# Antibody mutations at the surface of a HIT-like protein

A lysine on a loop of the target, a HIT-like protein from Bacillota, sits where the heavy chain (HC) and light chain (LC) of a designed antibody Fv meet. All structures and effects on binding described here are computed, and none is measured in a laboratory.

Target sequence: MDDCIFCKIANKEIPSTKIYEDEYVYAFLDLNPQAKHHALIIPKQHSLSDINDIDEDNCEIIGRMFYAAKKVSDILGISKSGVRIINNTGKDAHQTVRHIHIHVLGGQDMAERLI

Starting design: VH: EVQLVESGGGLVQPGGSLRLSCAASGFTFRKLEMNWVRQAPGKGLEWVGEILGKISSGTTHYAESVKGRFTISRDDSKNSLYLQMNSLKTEDTAVYYCARDHTYGDDDDDDDDDFDPWGQGTTVTVSS VL: DIVMTQTPLSLSVTPGQPASISCKSSQSYGEQVKRRFPNWVLQKPGQSPQRLIYELSKRASGVPDRFSGSGSGTDFTLKISRVEAEDVGVYYCMQDNFFLTFGQGTKLEIK

Folding the sequences together gives this model.
């Protein structure tokens, strides 16, 4: 918990560039963008490490993260041109932070193949 | 209809203590980050500190000039924000404002224009 | 900390003439979030600060259209197309992307 960089970002313990925030989620710019626009969306609370922690009782936060992705897409000006949303879970997806998050990518043509 | 009303200001000697209150109405207080901002006589605006909303466990942050001496708290059941000021110095003399942060930008309609993030202020004078 | 630097610090303007206030931030938030930064507030003599411009260029309710905000990168400008007597006061730019920080203020006076 004290070692989680996304918790520190959500609690303003380290700086980030905020794009969007509501009661449940925080969205900020990725420092190493993989597209012209690259944002991360996290729940403010560290209750889920990845999608394997989702169950029927806790899945509402995922809906709030996707609602935030809509808001982030509007703010970044990419909602009409196209948005790719990615969750990486586990070793094969190269998840390095065990605080559930989604990437929002856009602002340029992105490869049609997913891998 | 958004209102923020500061109170608790007064005259206090250096080294003394004072507690300011901010009563909030017209919005969902528990959701919002709240801030204290001050203005010394003839000077500009200076951020004092903030307290985050309930889901962030009320985490607080302070300007370096007040860290260790001031404590921000909130009571969401009373829609109230507090500033406990200890070890007061003459340079703490200022008008103190509470202000809410525009952190929930998905009010997503023109309601943002109806929000006034500033109260009327309460004056603290630290003088011997 | 994000430092906001205003120029000029004081401004004396003949009524009906334009005025321009510059604000520079110590950090760029880039094009991705340009429309959320900065805010401008006005403090009239003897009053509390009041919001003037938010999200770079949006006027707060009740603010006349002679006020406009613009900018990009680290450079931002508040313009008043025709200064009126009621516009006297101190203008602050501020950012709220992280901890609140304010420019030093620009005192506007009528010549």
């Amino acid at each position: 918990m004290d070692d989680c960089i996304f918790c520190k970002i959500a609690n303003k313990e380290i700086p980030s560039t905020k794009i969007y925030e509501d009661e449940y989620v925080y969205a900020f710019l990725d420092l190493n963008p993989q597209a012209k626009h690259h944002a991360l969306i996290i729940p403010k609370q560290h209750s889920l490490s990845d999608i394997n922690d989702i169950d029927e009782d806790n899945c509402e936060i995922i809906g709030r993260m996707f609602y935030a992705a809509k808001k982030v897409s509007d703010i970044l000006g990419i909602s009409k041109s196209g948005v790719r949303i990615i969750n990486n879970t586990g070793k094969d997806a190269h998840q390095t932070v065990r605080h559930i998050h989604i990437h929002v990518l856009g602002g340029q043509d992105m490869a049609e193949r997913l891998i | 209809e958004v209102q923020l009303v500061e109170s608790g200001g007064g005259l206090v000697q250096p080294g003394g203590s004072l507690r300011l209150s901010c009563a909030a109405s017209g919005f969902t207080f528990r959701k919002l980050e709240m801030n204290w901002v001050r203005q010394a006589p003839g000077k500009g605006l200076e951020w004092v500190g903030e307290i985050l909303g309930k889901i962030s466990s009320g985490t607080t942050h302070y300007a370096e000039s007040v860290k260790g001496r001031f404590t921000i708290s909130r009571d969401d059941s009373k829609n109230s924000l507090y500033l406990q000021m200890n070890s007061l110095k003459t340079e703490d003399t200022a008008v103190y404002y509470c202000a809410r942060d525009h952190t929930y930008g998905d009010d997503d309609d023109d309601d943002d224009d109806d929000f006034d993030p500033w109260g009327q202020g309460t004056t603290v004078t630290v003088s011997s | 900390d994000i430092v906001m630097t205003q120029t000029p610090l004081s401004l004396s303007v003949t009524p009906g003439q334009p005025a321009s206030i510059s604000c520079k931030s110590s950090q760029s938030y880039g094009e991705q979030v340009k429309r959320r930064f900065p805010n401008w507030v006005l403090q009239k003599p003897g009053q509390s600060p009041q919001r003037l411009i938010y999200e770079l260029s949006k006027r707060a309710s009740g603010v006349p259209d002679r006020f406009s905000g613009s900018g990009s990168g680290t450079d931002f400008t508040l313009k008043i197309s025709r200064v009126e007597a009621e516009d006297v006061g101190v203008y602050y730019c501020m950012q709220d992307n992280f901890f609140l920080t304010f420019g030093q203020g620009t005192k506007l006076e009528i010549k």

Numbering is sequential along each chain and follows no antibody scheme. Binder residues carry HC or LC, and unprefixed residues belong to the target. Each trial mutates the baseline, the best design so far.

In the starting model, that lysine, Lys12, forms salt bridges with HC Glu33 and HC Glu50 and lies against HC His61, LC Phe98 and LC Phe99. The light chain follows the target from Ile14 to Ile19 and reaches Ile75 and Leu76. The heavy chain covers the acidic stretch of Glu21, Asp22 and Glu23.

## The CDR3 loops and their neighbours

In trial 1, the binder carrying HC E50D + HC T103R + LC N97E is predicted to underperform the baseline. The shorter HC Asp50 keeps the salt bridge to Lys12 but loses the packing. HC Arg103 pairs with Glu21, at the price of placing positive charge near Lys12 and Lys18. LC Glu97 retains the hydrogen bond to the Lys18 backbone but no longer rests against Thr17 and Lys18. Lost packing and repulsion may together outweigh the new ion pair.

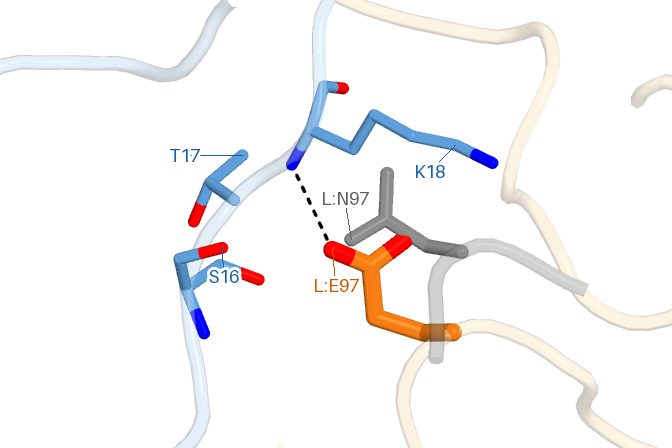
LC N97E is shown beside Ser16, Thr17 and Lys18, with the old side chain gray, the new one orange and target residues blue. Here and below, any dashes link polar atoms that lie close in one sampled model; the text counts only contacts that most of the models share.

With HC Y104I + LC Q32I + LC R35I + LC F98Q installed, trial 2 is expected to yield a far inferior binder. No reliable pose emerges, so only the old contacts offer clues. HC Tyr104 covers the acidic stretch and LC Phe98 covers Lys12, Ile14 and Pro15, and losing these rings may strip away useful contact surface.

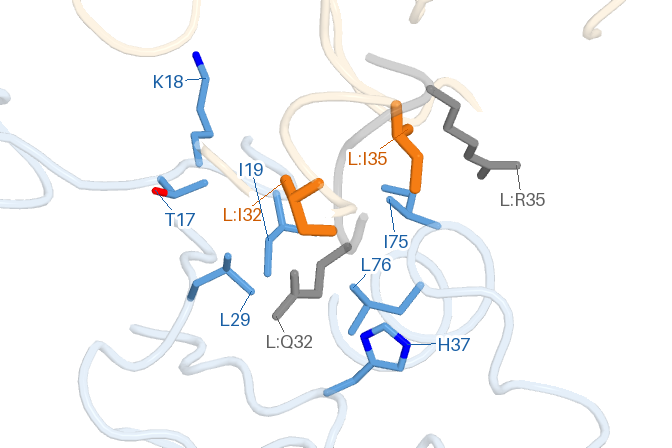
LC Q32I + LC R35I are shown near Leu29, His37, Ile75 and Leu76.

Trial 3, HC T103Q + HC D106T + HC D108S + LC Y29K, amounts to a predicted downgrade in binding. HC Ser108 cannot keep the aspartate's salt bridge to Lys71, and LC Lys29 gives up the tyrosine's contact with Thr17. A new salt bridge between HC Asp101 and Lys18 apparently does not compensate.

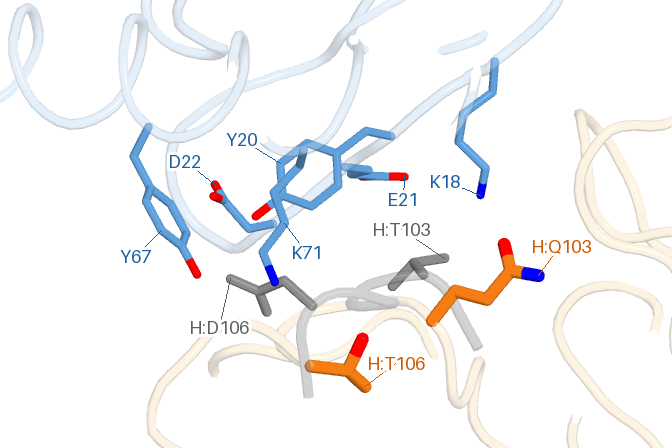
HC T103Q + HC D106T are shown with Glu21, Asp22, Tyr67 and Lys71.

Carrying HC S56Y + LC R35G + LC F98G + LC F99P, the trial 4 binder is predicted to fall far short of the baseline. Its placement on the target is uncertain. The LC phenylalanines beside Lys12 both disappear, and glycine and proline may also reshape their loop.

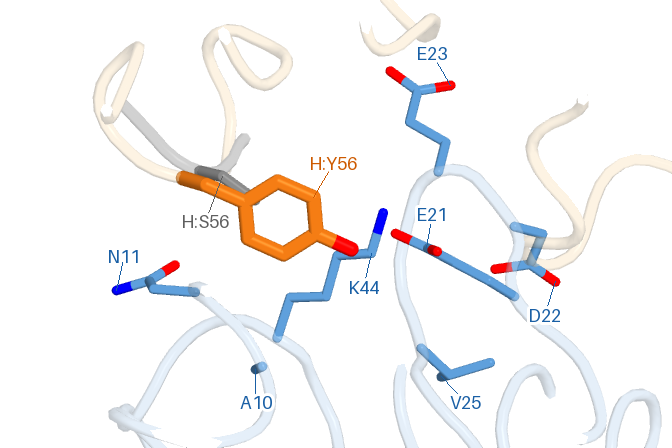
HC S56Y is laid onto the baseline pose near Ala10, Asn11 and Lys44.

With HC Y104F + LC Y29P + LC N97Q + LC F98Q in place, trial 5 gives a much weaker binder in the model, without a dependable pose. HC Phe104 preserves a ring, whereas the LC mutations alter side chains that meet Lys12 and the stretch from Ile14 to Lys18. The light chain is therefore a plausible source of the loss.

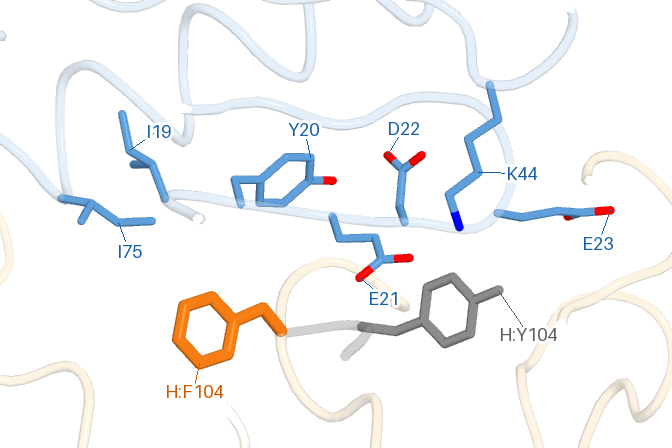
HC Y104F is shown beside Glu21, Asp22 and Glu23.

Trial 6, HC Y104F + LC Y29D + LC N97D + LC F98Q, is a large computed downgrade. The complex again remains unresolved. Aspartate at LC 29 and LC 97 does not rescue the mutations shared with trial 5, although nearby Lys18 might seem to invite a negative charge.

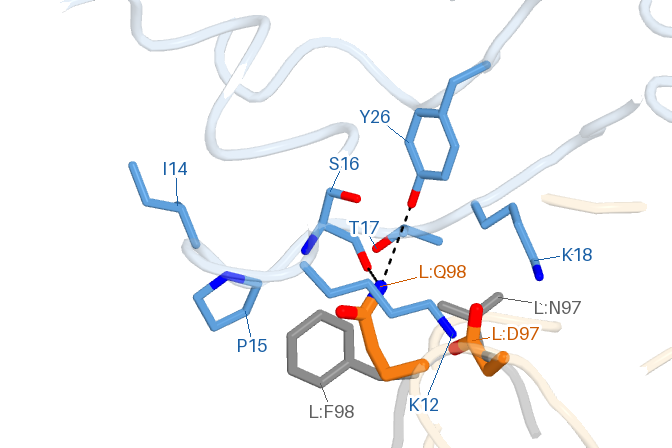
LC F98Q + LC N97D are shown with Lys12, Ile14, Pro15 and Lys18.

In trial 7, the binder bearing HC D106I + LC Y29L + LC N97Q + LC F98Q is predicted to trail the baseline by a wide margin. It cannot be placed reliably even with HC Tyr104 intact. This points toward the recurring LC positions, without distinguishing among them or clearing HC D106I.

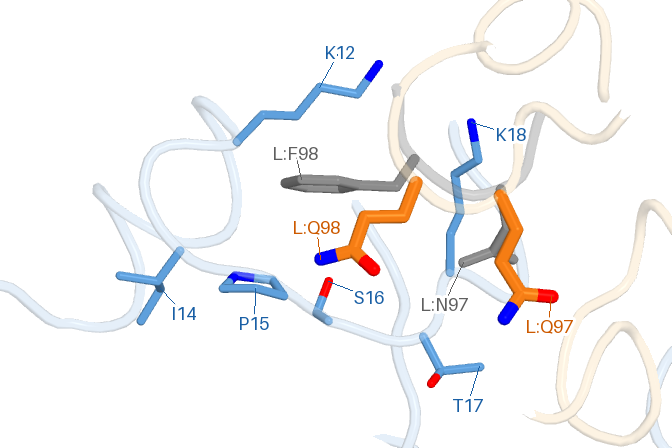
LC F98Q + LC N97Q are overlaid on the baseline pose beside Lys12, Pro15 and Lys18.

## The CDR1 loops and CDR-H2

With HC E33H + HC S56L + LC V33I installed, trial 8 is predicted to give a far superior binder. HC Glu33 pairs with Lys12 but also lies near the like-charged Glu21. Histidine surrenders the salt bridge and instead sits against Glu21 and hydrogen-bonds to it. HC Leu56 settles onto Ala10 and Lys44, where serine only grazes the surface, while LC Ile33 keeps the valine's contacts with Thr17 and Ile19.

Elsewhere, HC Thr59 gains a hydrogen bond to Asn11, some packing with Asp22, Glu23 and Leu76 lapses, and HC Asp101 now lies close to Glu21. Replacing a repulsion with a hydrogen bond and adding nonpolar contact could explain the gain, though no mutation is tested alone. All three pass into the new baseline.

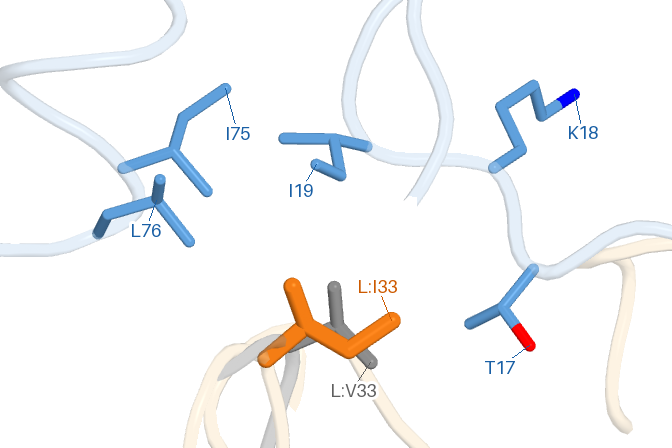
LC V33I is shown with Thr17, Ile19, Ile75 and Leu76.

Trial 9, HC D101E + LC Q32K + LC I33N + LC F37S, represents a steep drop in modelled binding. No trustworthy pose is available. HC Glu101 retains the negative charge at a position near Glu21, and LC Asn33 puts an amide where isoleucine meets the nonpolar Ile19, probably a poor exchange.

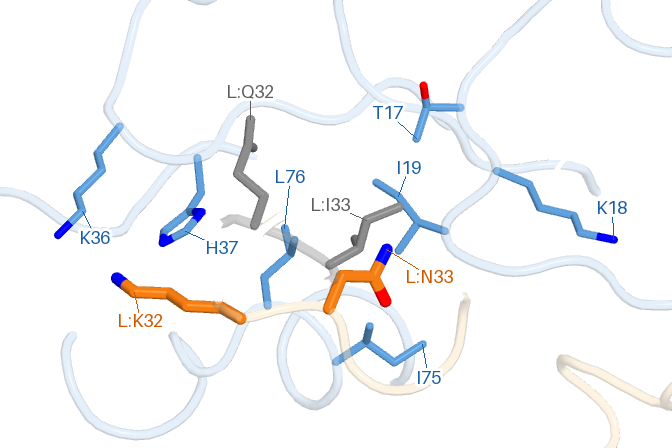
LC I33N + LC Q32K are laid onto the baseline pose near Thr17, Ile19 and His37.

## CDR-L3 and the segment from Lys12 to Ile19

The trial 10 binder, carrying LC G30L + LC N97Q + LC F98Q, is predicted to underperform the baseline severely. LC Gln97 loses the hydrogen bond to the Lys18 backbone, and LC Gln98 only skims the loop that phenylalanine covers. LC Leu30 adds just a glancing contact with Leu29. A flexible, polar glutamine seems a poor substitute for a flat ring over Ile14 and Pro15.

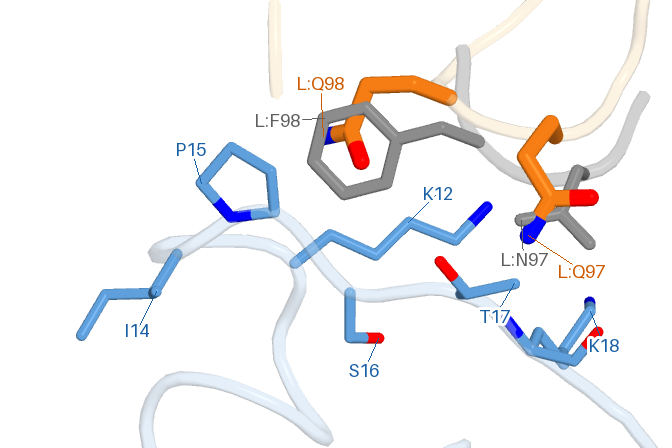
LC N97Q + LC F98Q are shown with Lys12, Ile14, Pro15 and Lys18.

With HC L56N + LC N97Y + LC F99Y in place, trial 11 is expected to produce a far poorer binder. The binding geometry is uncertain even though LC Phe98 remains. Asparagine may forfeit the leucine's fit against Ala10 and Lys44, and the tyrosines may crowd the surface around Lys12 and Lys18.

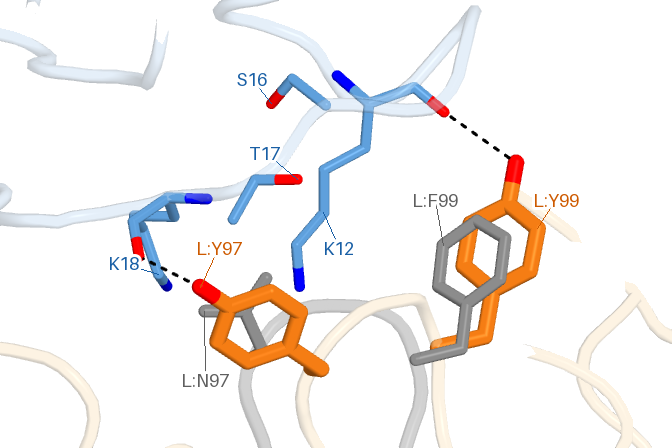
LC N97Y + LC F99Y are shown beside Lys12, Ser16, Thr17 and Lys18.

Trial 12, HC K31V + LC R36F + LC N97Y, is a large predicted downgrade. HC Val31 still touches Glu23, and LC Phe36 lies against Lys18 and Ile19, where arginine meets Ile75. LC Tyr97 keeps the asparagine's contacts and adds a hydrogen bond to the Ser16 backbone. LC Gln32 loses its contact with His37, but these changes do not readily explain so large a drop.

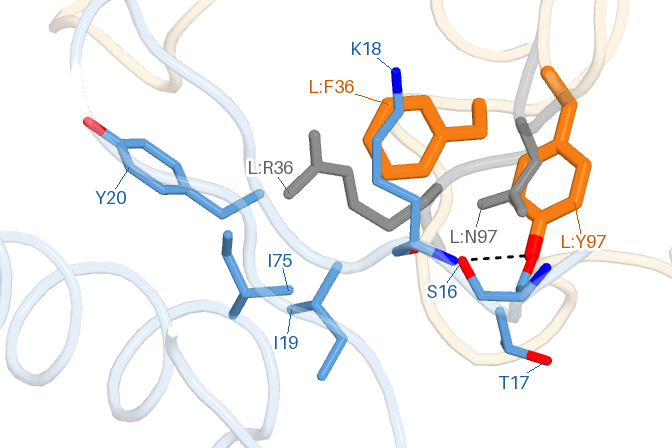
LC N97Y + LC R36F are shown with Ser16, Lys18, Ile19 and Ile75.

In trial 13, the binder with HC T59I + LC Y29T + LC N97H + LC F98V ranks far below the baseline in predicted binding. Its pose is unsettled. Isoleucine cannot reproduce the hydrogen bond from HC Thr59 to Asn11, and valine, though nonpolar, may be too small to replace LC Phe98.

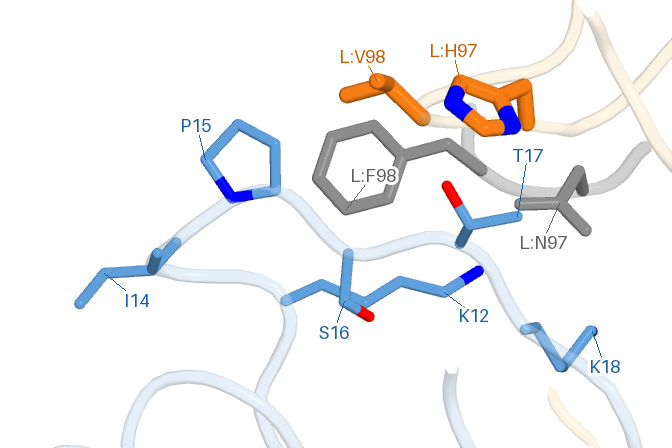
LC N97H + LC F98V are overlaid on the baseline pose near Ile14, Pro15 and Lys18.

With HC K31S + HC L52I + HC D106Q + LC F98R installed, trial 14 is modelled as a much inferior binder, with no convincing placement. LC Arg98 would bring positive charge toward Lys12. HC D106Q may also disturb the aspartate's baseline contacts with Asp22 and the Glu23 backbone.

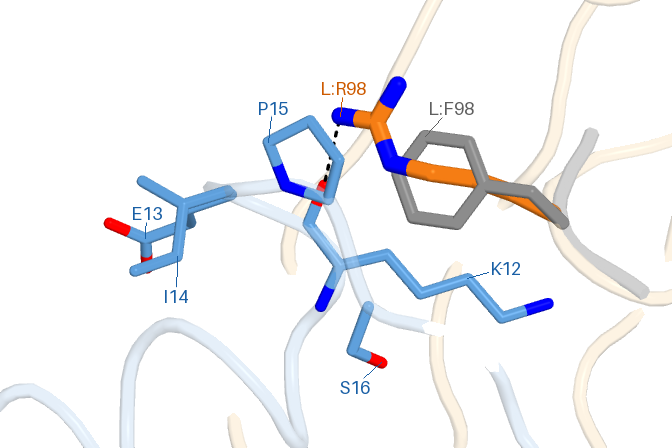
LC F98R is shown beside Lys12, Glu13, Ile14 and Pro15.

## CDR-H2 and the neighbouring loops

Trial 15, HC L52Q + HC L56Q + LC D96Y + LC F98Q, is a major setback for computed binding. The new contacts cannot be read with confidence. Glutamines replace nonpolar side chains lying against Asn11, Ala10, Lys44 and the Lys12 loop, which suggests that packing suffers on both chains.

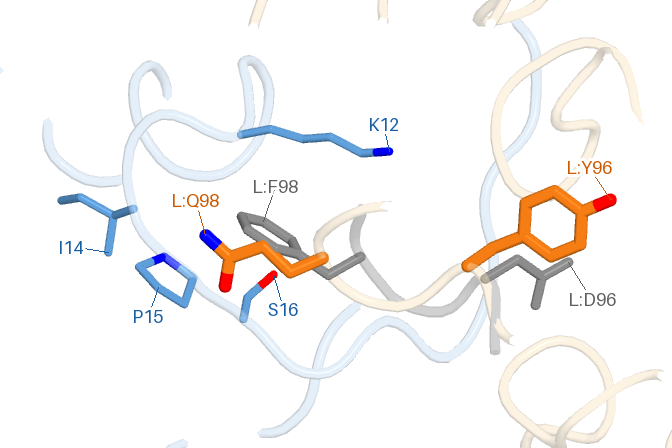
LC F98Q + LC D96Y are laid onto the baseline pose near Lys12, Ile14, Pro15 and Ser16.

In trial 16, the binder carrying HC E50Q + HC T59Y + HC T103L + LC R36W is predicted to outperform the baseline. HC Gln50 holds Lys12 by a hydrogen bond in place of a salt bridge. HC Tyr59 trades the threonine's hydrogen bond to Asn11 for one to Glu13 and lies against both residues. HC Leu103 reaches Glu21, where threonine makes no lasting contact. LC Trp36 gives up the arginine's contact with Ile75, rests on Lys18 and hydrogen-bonds to the backbone of Lys18 and Ile19.

Around Lys12, HC Leu52 adds packing and the LC Phe98 backbone adds a hydrogen bond, while HC Asp101 no longer crowds Glu21. Larger uncharged side chains and less repulsion plausibly account for the gain, but the credit belongs to the set. All four mutations are kept.

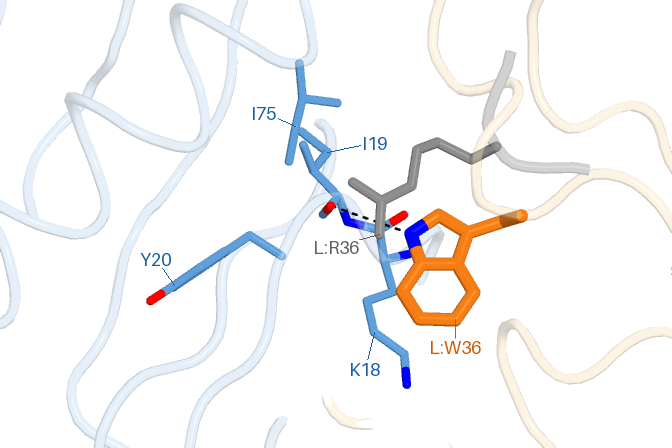
LC R36W is shown with Lys18, Ile19, Tyr20 and Ile75.

## The interface as a whole

The best design is that of trial 16, which combines HC E33H + HC E50Q + HC S56L + HC T59Y + HC T103L + LC V33I + LC R36W. It is predicted to bind far better than the starting design, and its interface is modelled with confidence.

Final design: VH: EVQLVESGGGLVQPGGSLRLSCAASGFTFRKLHMNWVRQAPGKGLEWVGQILGKILSGYTHYAESVKGRFTISRDDSKNSLYLQMNSLKTEDTAVYYCARDHLYGDDDDDDDDDFDPWGQGTTVTVSS VL: DIVMTQTPLSLSVTPGQPASISCKSSQSYGEQIKRWFPNWVLQKPGQSPQRLIYELSKRASGVPDRFSGSGSGTDFTLKISRVEAEDVGVYYCMQDNFFLTFGQGTKLEIK

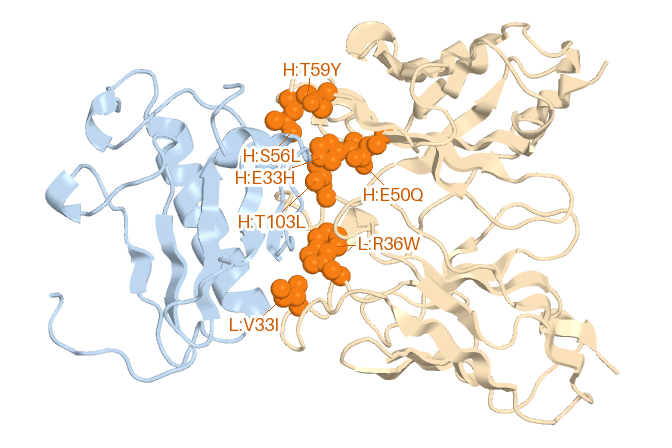
The final complex is shown with the target pale blue, the binder pale orange and side chains that differ from the start as orange spheres.

The predictions favor surrounding Lys12 with both polar and nonpolar groups. HC Asp101 supplies the salt bridge and HC Gln50 a hydrogen bond, while HC Leu52, HC His61, LC Phe98 and LC Phe99 pack around it. They also favor keeping LC Phe98 over Ile14 and Pro15 and the short amide of LC Asn97 at the Lys18 backbone. Every trial that replaces either fares worse, although always alongside other mutations.

At Glu21, the favored partners are a hydrogen-bonding histidine at HC 33 and a nonpolar leucine at HC 103, with HC Arg30 pairing with nearby Glu23. Aliphatic side chains suit HC 55 and HC 56 near Lys44, and LC 33 near Ile19. Aromatic residues able to donate a hydrogen bond appear to suit HC 59 and LC 36.

The predictions argue against small or polar replacements at LC 98, and against amides at the nonpolar positions HC 52, HC 56 and LC 33. They also suggest caution with charge near Lys12, Lys18 and Glu21, where a side chain that attracts one target residue can repel its neighbour.